The starting design is an 83-residue minibinder that sits against a bacterial polymerase/histidinol phosphatase N-terminal domain-containing protein, touching it with a helix, several strands and a loop.

Target sequence: MKIAADLHIHSCASPCGDDDMTPNNIAGMAAVKGLEMIAVADHNTAANLPALASCCLQYGITLVPALEVQTIEDVHILCYLPNLEAAHRLDREVYGRLPDIPNNREIFGNQWILDQQDQKIGEIEKLLLQSTQMDIEELYDLVWEMEGICVPAHINRNANGMLYSLGFMPIKPSFPSVEIYRYCAAPELDTSGYHVLYSSDAHYLWDIFERDSFIDLRENTPQALIQKLRTRK

Starting binder: MKKLIYNDIDDALEYLSEKLSDEDVERVERVLRRYQRHGKVKVYIEDFEGIIYIKAKLTPLGEEDDEDDQDPRNFPHFAFYKK

Folding the sequences together gives this model.
């Protein structure tokens, strides 16, 4: 079935995300745009996923639990998880592996934790815009063990894209899927052997996709997405 | 708070070598040199309360530097405690 989706959105937990990227605003905008499945993959955190899950449920939108983890190689990896419990487990591992350096709001922005009514209930203390002590292979194996999948994010983008930060696609781990950023030059990489994701990487509400980007899935569930992304094209 | 801007990676790395461990400088250098292969790299450094914050803006080959571009998706970031 063809699912209208946007699988890479940042909430106000991400310091680079607009303060208006609240759980209700994201879910509401996705509903207005007619999206059926979204993933909010904040930098190195899953802190807003509980509120997002509640808000998406109210609008009948499938939320795929996700994080965008920055590895020690300075590469962004999208991690899709089958449920909130798995995302919470990954969140604890990732946060423990971030250097103990506090956020500086003047330099990076706010890192807000909100509830399902968009009320601020906390802030994330460690700076999220930094590399974890996890390497690519370690992260890949951990997420796979959690019944999830890693997708190298925006591989053709100059900041933290795999082709810029690492310079090549690794043989190990062997990624079955990649994300390409539509608004940058296409990579020279032969992508015929990968599932290719396109997403907004939205940091502002107006950047969330319109109902014109679809993924073909067996069913509208996180598990069906993960199964597709785990299977080489 | 001390804010510095370098248009030359070698000058930025020389400054950082005075403030950071050799291991931290090597990590920054590796990323900056790799980015330099794709275009011009401008390095922003802020020294605040014992922490060095580093932003690296890559302007790809064939593109012009948009000095007003503050999109965090265009900047790799680093933060380290001073040695």
């Amino acid at each position: 079935m063809k699912i209208a989706a946007d699988l890479h959105i940042h909430s106000c937990a991400s310091p680079c995300g607009d303060d208006d990227m609240t759980p209700n605003n994201i879910a509401g905008m996705a509903a207005v745009k007619g999206l059926e499945m979204i993933a909010v993959a904040d930098h190195n955190t899953a802190a807003n996923l509980p509120a997002l899950a509640s808000c998406c449920l109210q609008y009948g939108i499938t939320l795929v639990p996700a994080l965008e983890v920055q590895t020690i190689e300075d590469v962004h990896i999208l991690c899709y998880l089958p449920n909130l419990e798995a995302a919470h487990r990954l969140d604890r591992e990732v946060y423990g592996r971030l250097p103990d350096i506090p956020n500086n709001r003047e330099i990076f922005g706010n890192q807000w934790i909100l509830d399902q009514q968009d009320q601020k209930i906390g802030e994330i203390e460690k700076l999220l815009l930094q590399s974890t002590q996890m390497d690519i292979e370690e992260l890949y194996d951990l997420v796979w063990e959690m019944e999830g999948i890693c997708v190298p994010a925006h591989i053709n983008r100059n900041a933290n894209g795999m082709l810029y930060s690492l310079g090549f696609m690794p043989i190990k781990p062997s990624f079955p899927s990649v994300e390409i950023y539509r608004y940058c030059a296409a990579p020279e990489l032969d992508t015929s052997g990968y599932h290719v994701l396109y997403s907004s990487d939205a940091h502002y509400l107006w950047d969330i996709f319109e109902r014109d980007s679809f993924i073909d899935l067996r069913e509208n569930t996180p598990q069906a997405l993960i199964q597709k992304l785990r299977t080489r094209k | 708070m001390k804010k510095l801007i370098y248009n030359d990676i070698d000058d930025a790395l020389e400054y950082l070598s005075e403030k950071l461990s050799d291991e931290d400088v090597e990590r920054v250098e590796r990323v900056l040199r790799r980015y330099q292969r794709h275009g011009k790299v401008k390095v922003y450094i802020e020294d605040f309360e014992g922490i060095i914050y580093i932003k690296a803006k890559l302007t790809p080959l064939g593109e012009e530097d948009d000095e007003d571009d503050q999109d965090p998706r265009n900047f790799p970031h680093f933060a380290f405690y001073k040695k």

The binder's second helix lays R27, V31, R34, Y35 and H38 across a surface that includes the target's D74, N158 and Y164. Its strands meet the target's stretch from D100 to F108, and its loop residues P72 and R73 reach the target's C16, R157 and H203. All structures and effects here are computed predictions, plausible but untested by experiment. Each mutant is compared with its parent, the best design so far.

## Y53T

Q: Is the Y53T mutant predicted to bind worse than the parent?

A: Yes, far worse. In the parent, Y53 on the third strand rests against the target's N104, I107 and F108. With threonine there, the binder cannot be placed reliably. A short, branched side chain probably cannot cover this largely hydrophobic patch as the ring does. Y53 stays.

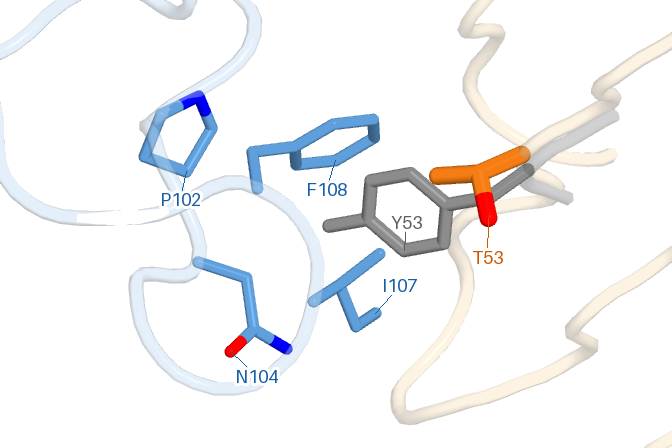
Y53T, with the old side chain in gray, the new one in orange, and target residues P102, N104, I107 and F108 in blue. Throughout, dashed lines are the polar contacts of just the one model drawn; the description keeps to bonds found in a majority of the models.

## D71Y

Q: How should D71Y rank against the parent in predicted binding?

A: Far below it. The binder's loop residue D71 only grazes the target's R157, yet the tyrosine mutant has no trustworthy bound arrangement. Losing a negative charge near arginine may matter, as may the extra bulk, but so faint a contact doesn't explain the size of the drop. The mutation is discarded.

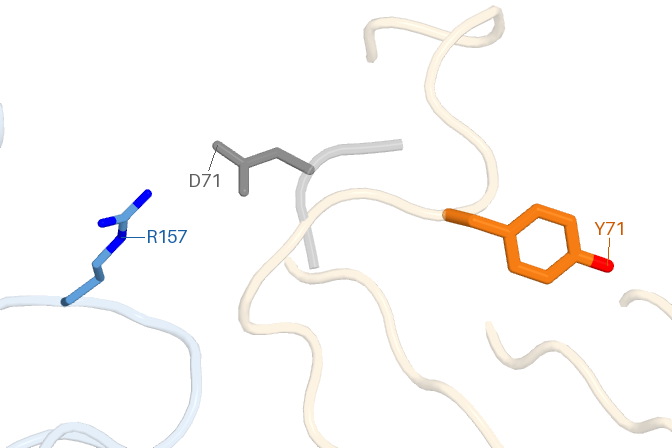
D71Y laid onto the parent's pose, with target residue R157.

## E46D

Q: Is E46D expected to improve or spoil binding?

A: It seems to do neither. Glutamate and aspartate at this second-strand position both lean on the target's I107, which the binder's F48 also touches in the mutant. Shortening the acidic side chain apparently matters little, and the parent is unchanged.

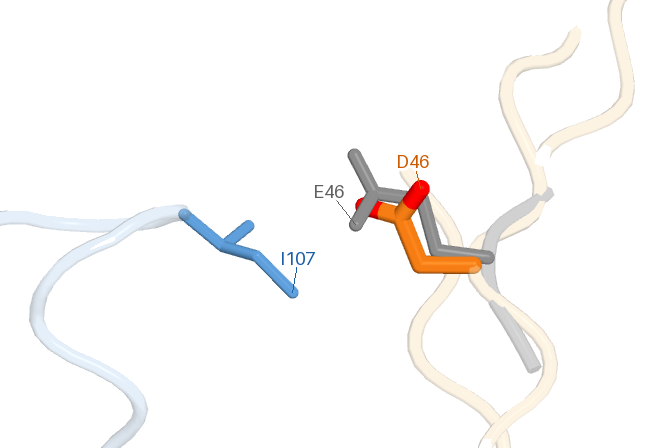
E46D beside target residue I107.

## E46Y

Q: Is the E46Y mutant modelled as a weaker binder than the parent?

A: No, a stronger one. Tyrosine keeps the contact with the target's I107, and the binder's M1 and K55 now join it there. The binder's Y53 gains a hydrogen bond to the backbone of target P102, while its Y35 loses touch with target Y164. An aromatic ring plausibly suits the greasy isoleucine better than either acid does. E46Y is carried forward.

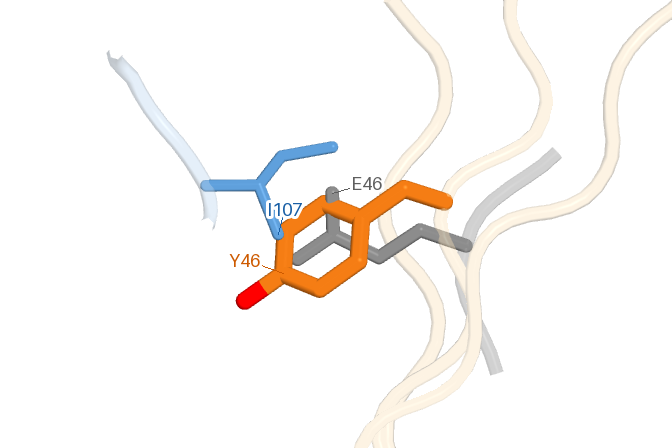
E46Y beside target residue I107.

## R34Y

Q: Where does R34Y rank against the new parent in computed binding?

A: Below it. R34, on the second helix, lies against the target's S165 and hydrogen-bonds to its backbone. Tyrosine bonds instead to the backbone of target L163 and Y164, resting on the latter. In the binder's loop, R73 trades target H203 for Y181, and N74 gains a hydrogen bond to target R157. The new contacts apparently don't make up for a flexible, positive side chain near the target's acidic D74. R34 stays.

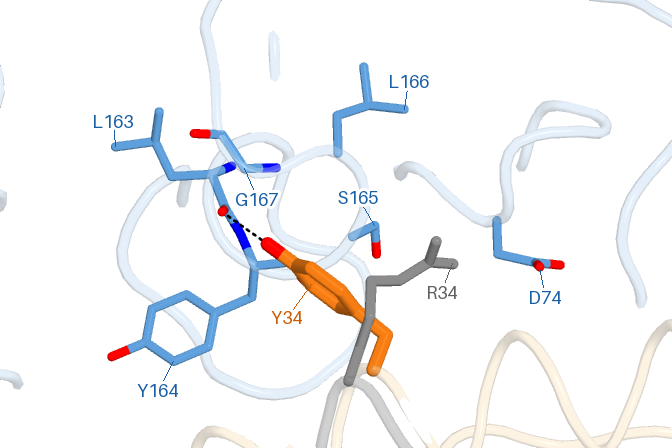
R34Y with target residues D74 and L163 through G167.

## V43T

Q: Does V43T help or harm predicted binding?

A: Neither, it appears. Valine at this second-strand position has no lasting contact with the target, and nor does the similarly shaped threonine. The parent is kept.

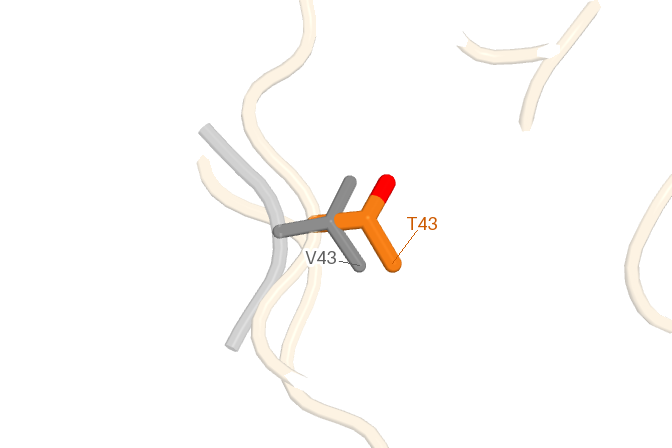
V43T, with no target residue near enough to draw.

## D71A

Q: Is the D71A mutant expected to bind worse than the parent?

A: Yes, worse. In the current parent, D71 forms a salt bridge with the target's R157, whereas alanine makes no stable contact. The binder's R73 also takes over from P72 against target C16, and its K55 leaves target I107. Both alanine and tyrosine fare poorly here, which suggests that the negative charge is useful. D71 stays.

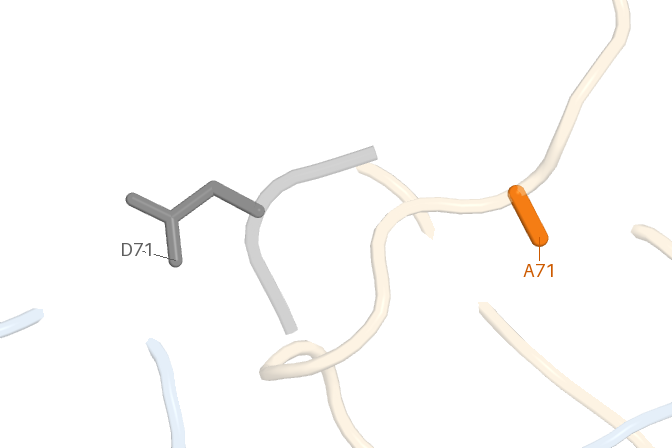
D71A, with the parent binder laid onto the mutant's pose.

## G39N

Q: How should G39N rank against the parent in modelled binding?

A: Above it. G39, in the second strand just past the helix, makes no consistent contact. Asparagine reaches the target's N158, resting against it and forming a hydrogen bond, and the binder's L58 picks up target A159. An amide can both donate and accept hydrogen bonds, which likely makes it a good partner for another asparagine. The parent is now E46Y+G39N.

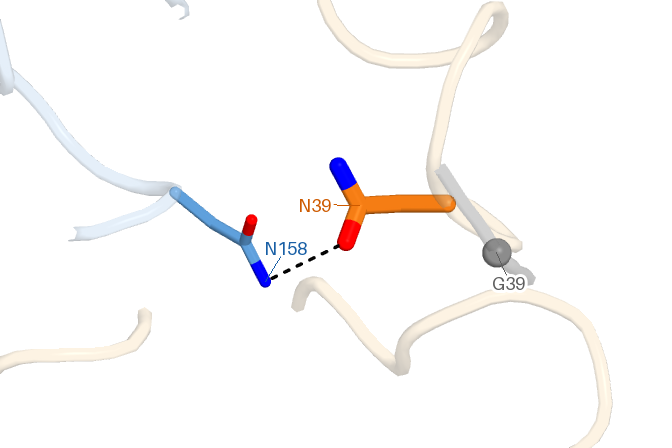
G39N beside target residue N158.

## Y81H

Q: Is Y81H predicted to improve or spoil binding?

A: It seems to do neither. Y81, on the fourth strand, lies against the target's D100 and I101 and hydrogen-bonds to the D100 backbone. Histidine keeps that bond and the I101 contact, giving up only the packing against D100. The smaller ring appears sufficient, but is not adopted.

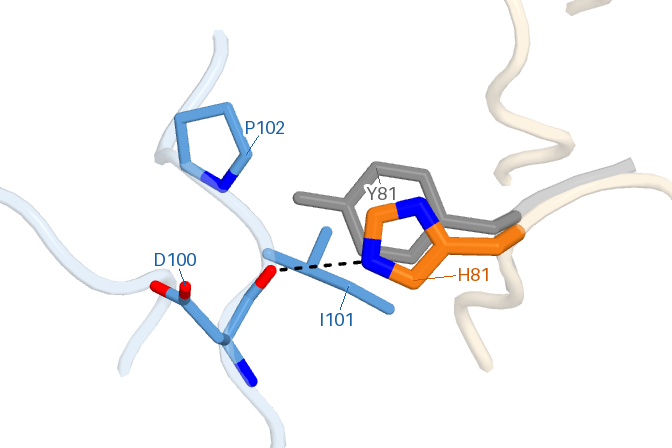
Y81H with target residues D100, I101 and P102.

## Y81F

Q: Is the Y81F mutant computed to bind worse than the parent?

A: No, they're comparable. Phenylalanine loses the hydrogen bond but still covers the target's D100 and I101, and the binder's Y53 now touches I101 too. Together with Y81H, this suggests that the bond is dispensable and that various rings serve. Y81 stays.

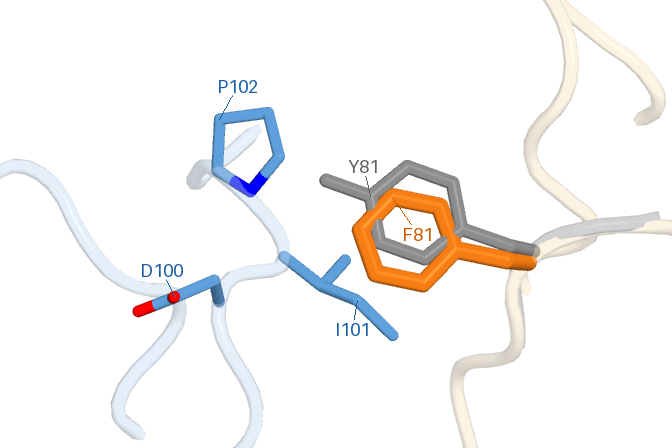
Y81F with target residues D100, I101 and P102.

## I51E

Q: Where does I51E fall relative to the parent in predicted binding?

A: Below it. I51, on the third strand, nestles against the target's I101 and P102, and glutamate holds on to neither. Farther off, the binder's R34 and R73 gain salt bridges to target D74 and D207 respectively, while its helix loses hydrogen bonds to target S131 and S165. A charge is probably a poor match for the nonpolar surface facing position 51. The mutation is dropped.

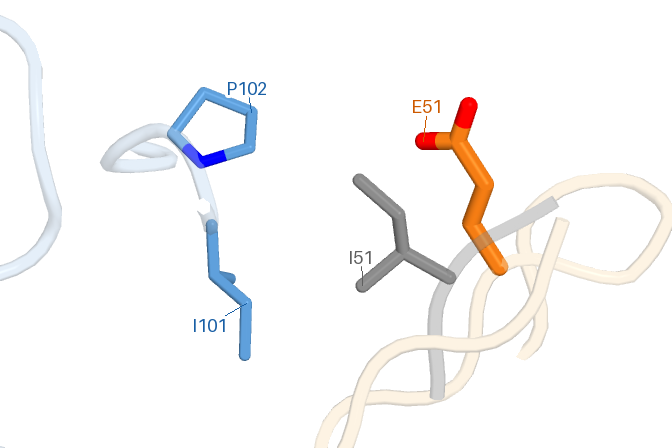
I51E with target residues I101 and P102.

## P76H

Q: Does P76H tend to improve or spoil modelled binding?

A: It improves it greatly. P76, on the fourth strand, touches the target's A159. Histidine instead settles against the target's D74 and hydrogen-bonds to N160. The gain plausibly comes from placing a polar ring among polar partners, though freeing the strand from proline's backbone constraints may also help. The parent becomes E46Y+G39N+P76H.

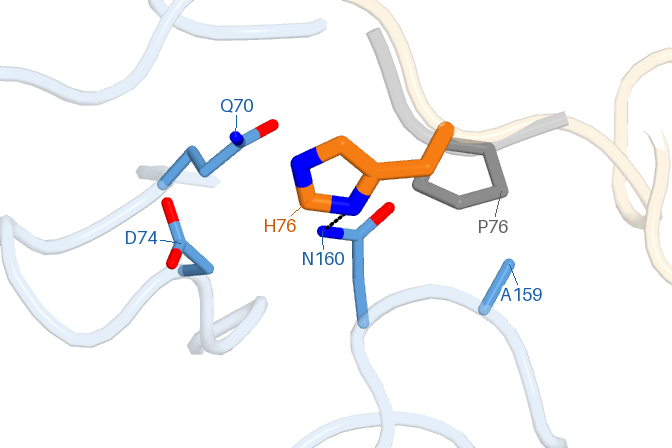
P76H with target residues Q70, D74, A159 and N160.

## I51V

Q: Is the I51V mutant predicted to bind worse than this parent?

A: No, they're about equal. Isoleucine contacts the target's I101 and P102, while the shorter valine only brushes I101. Since reduced packing is tolerated, the trouble with I51E was more likely its charge than the lost contacts alone. I51 stays.

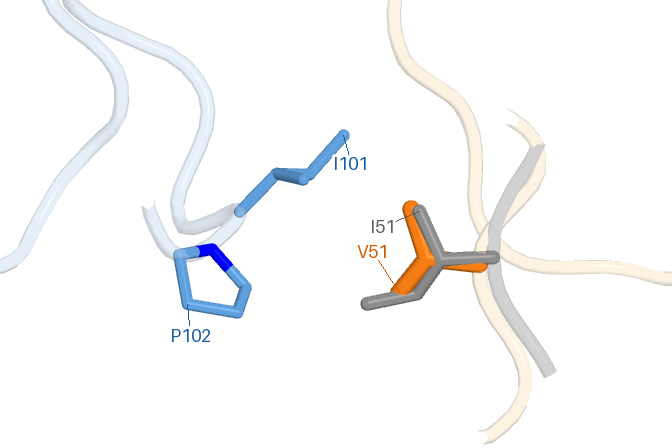
I51V with target residues I101 and P102.

## F78V

Q: How should F78V rank against the parent in expected binding?

A: Far below it. F78, on the fourth strand, has no persistent contact with the target, yet the valine mutant cannot be positioned with confidence. Interface contacts don't explain this. The ring may support the binder's own fold, and it is retained.

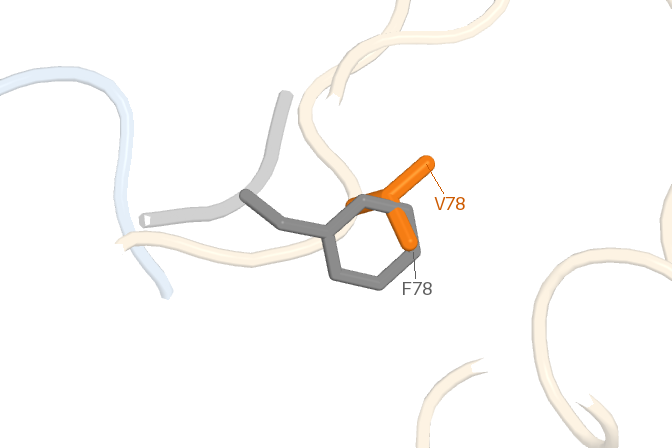
F78V laid onto the parent's pose, with no target residue near enough to draw.

## M1E

Q: Does M1E strengthen or weaken computed binding?

A: Seemingly neither. The binder's first residue touches the target's I107 as methionine and lets go as glutamate. That contact at the chain's end is probably peripheral, and the parent stands.

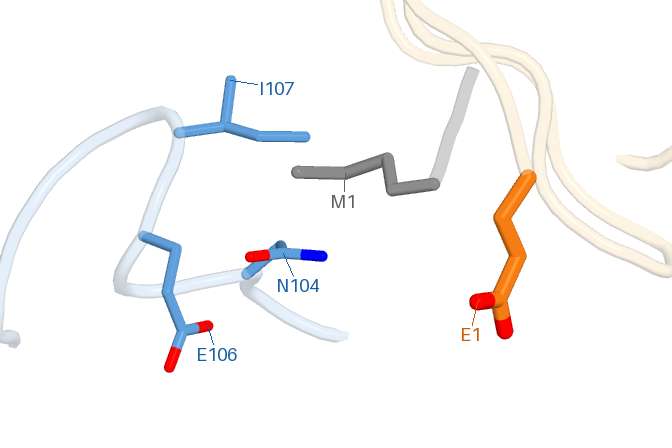
M1E with target residues N104, E106 and I107.

## K55F

Q: Is the K55F mutant predicted to bind worse than the parent?

A: Yes, worse. Both side chains at this third-strand position lie against the target's I107 and F108. With phenylalanine, however, the binder's neighboring Y53 loses its hydrogen bond to the target's P102 backbone and its contact with L127, although binder Y35 gains a bond to target S165. A rigid ring may crowd Y53 where a flexible lysine makes room. K55 stays.

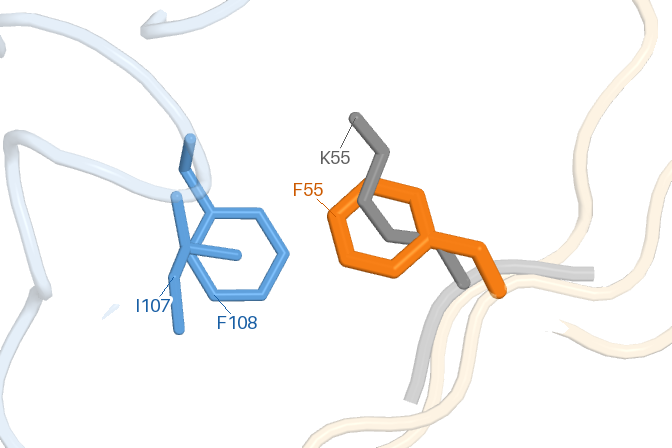
K55F with target residues I107 and F108.

## The final design

The best design overall is E46Y+G39N+P76H. It is predicted to bind far better than the starting design, and its interface is modelled with confidence.

Final binder: MKKLIYNDIDDALEYLSEKLSDEDVERVERVLRRYQRHNKVKVYIYDFEGIIYIKAKLTPLGEEDDEDDQDPRNFHHFAFYKK

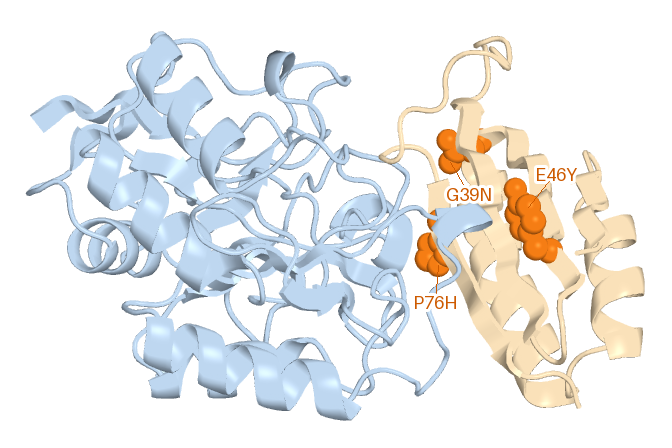
The final complex, with the target in pale blue, the binder in pale orange, and the E46Y, G39N and P76H side chains as orange spheres.

## What this target wants

Around the target's hydrophobic I107 and F108, the predictions favor tyrosines at binder positions 46 and 53, with lysine rather than phenylalanine at 55. Near the target's I101, they favor a nonpolar residue at binder position 51, either isoleucine or valine, and accept any of the three rings tried at 81.

Around the target's D74 and its stretch from R157 to S165, they favor polar partners on the binder: histidine at 76, which gives the largest gain, along with asparagine at 39, arginine at 34 and aspartate at 71. The binder's R27, Y35 and R73 also form part of the interface, though none is varied here. Positions 1 and 43 tolerate the changes tried.

The predictions argue against shrinking the binder's Y53, putting an acid at 51, removing the one at 71, or adding aromatic bulk at 34 or 55. They also favor keeping F78, a reminder that a side chain can matter without touching the target.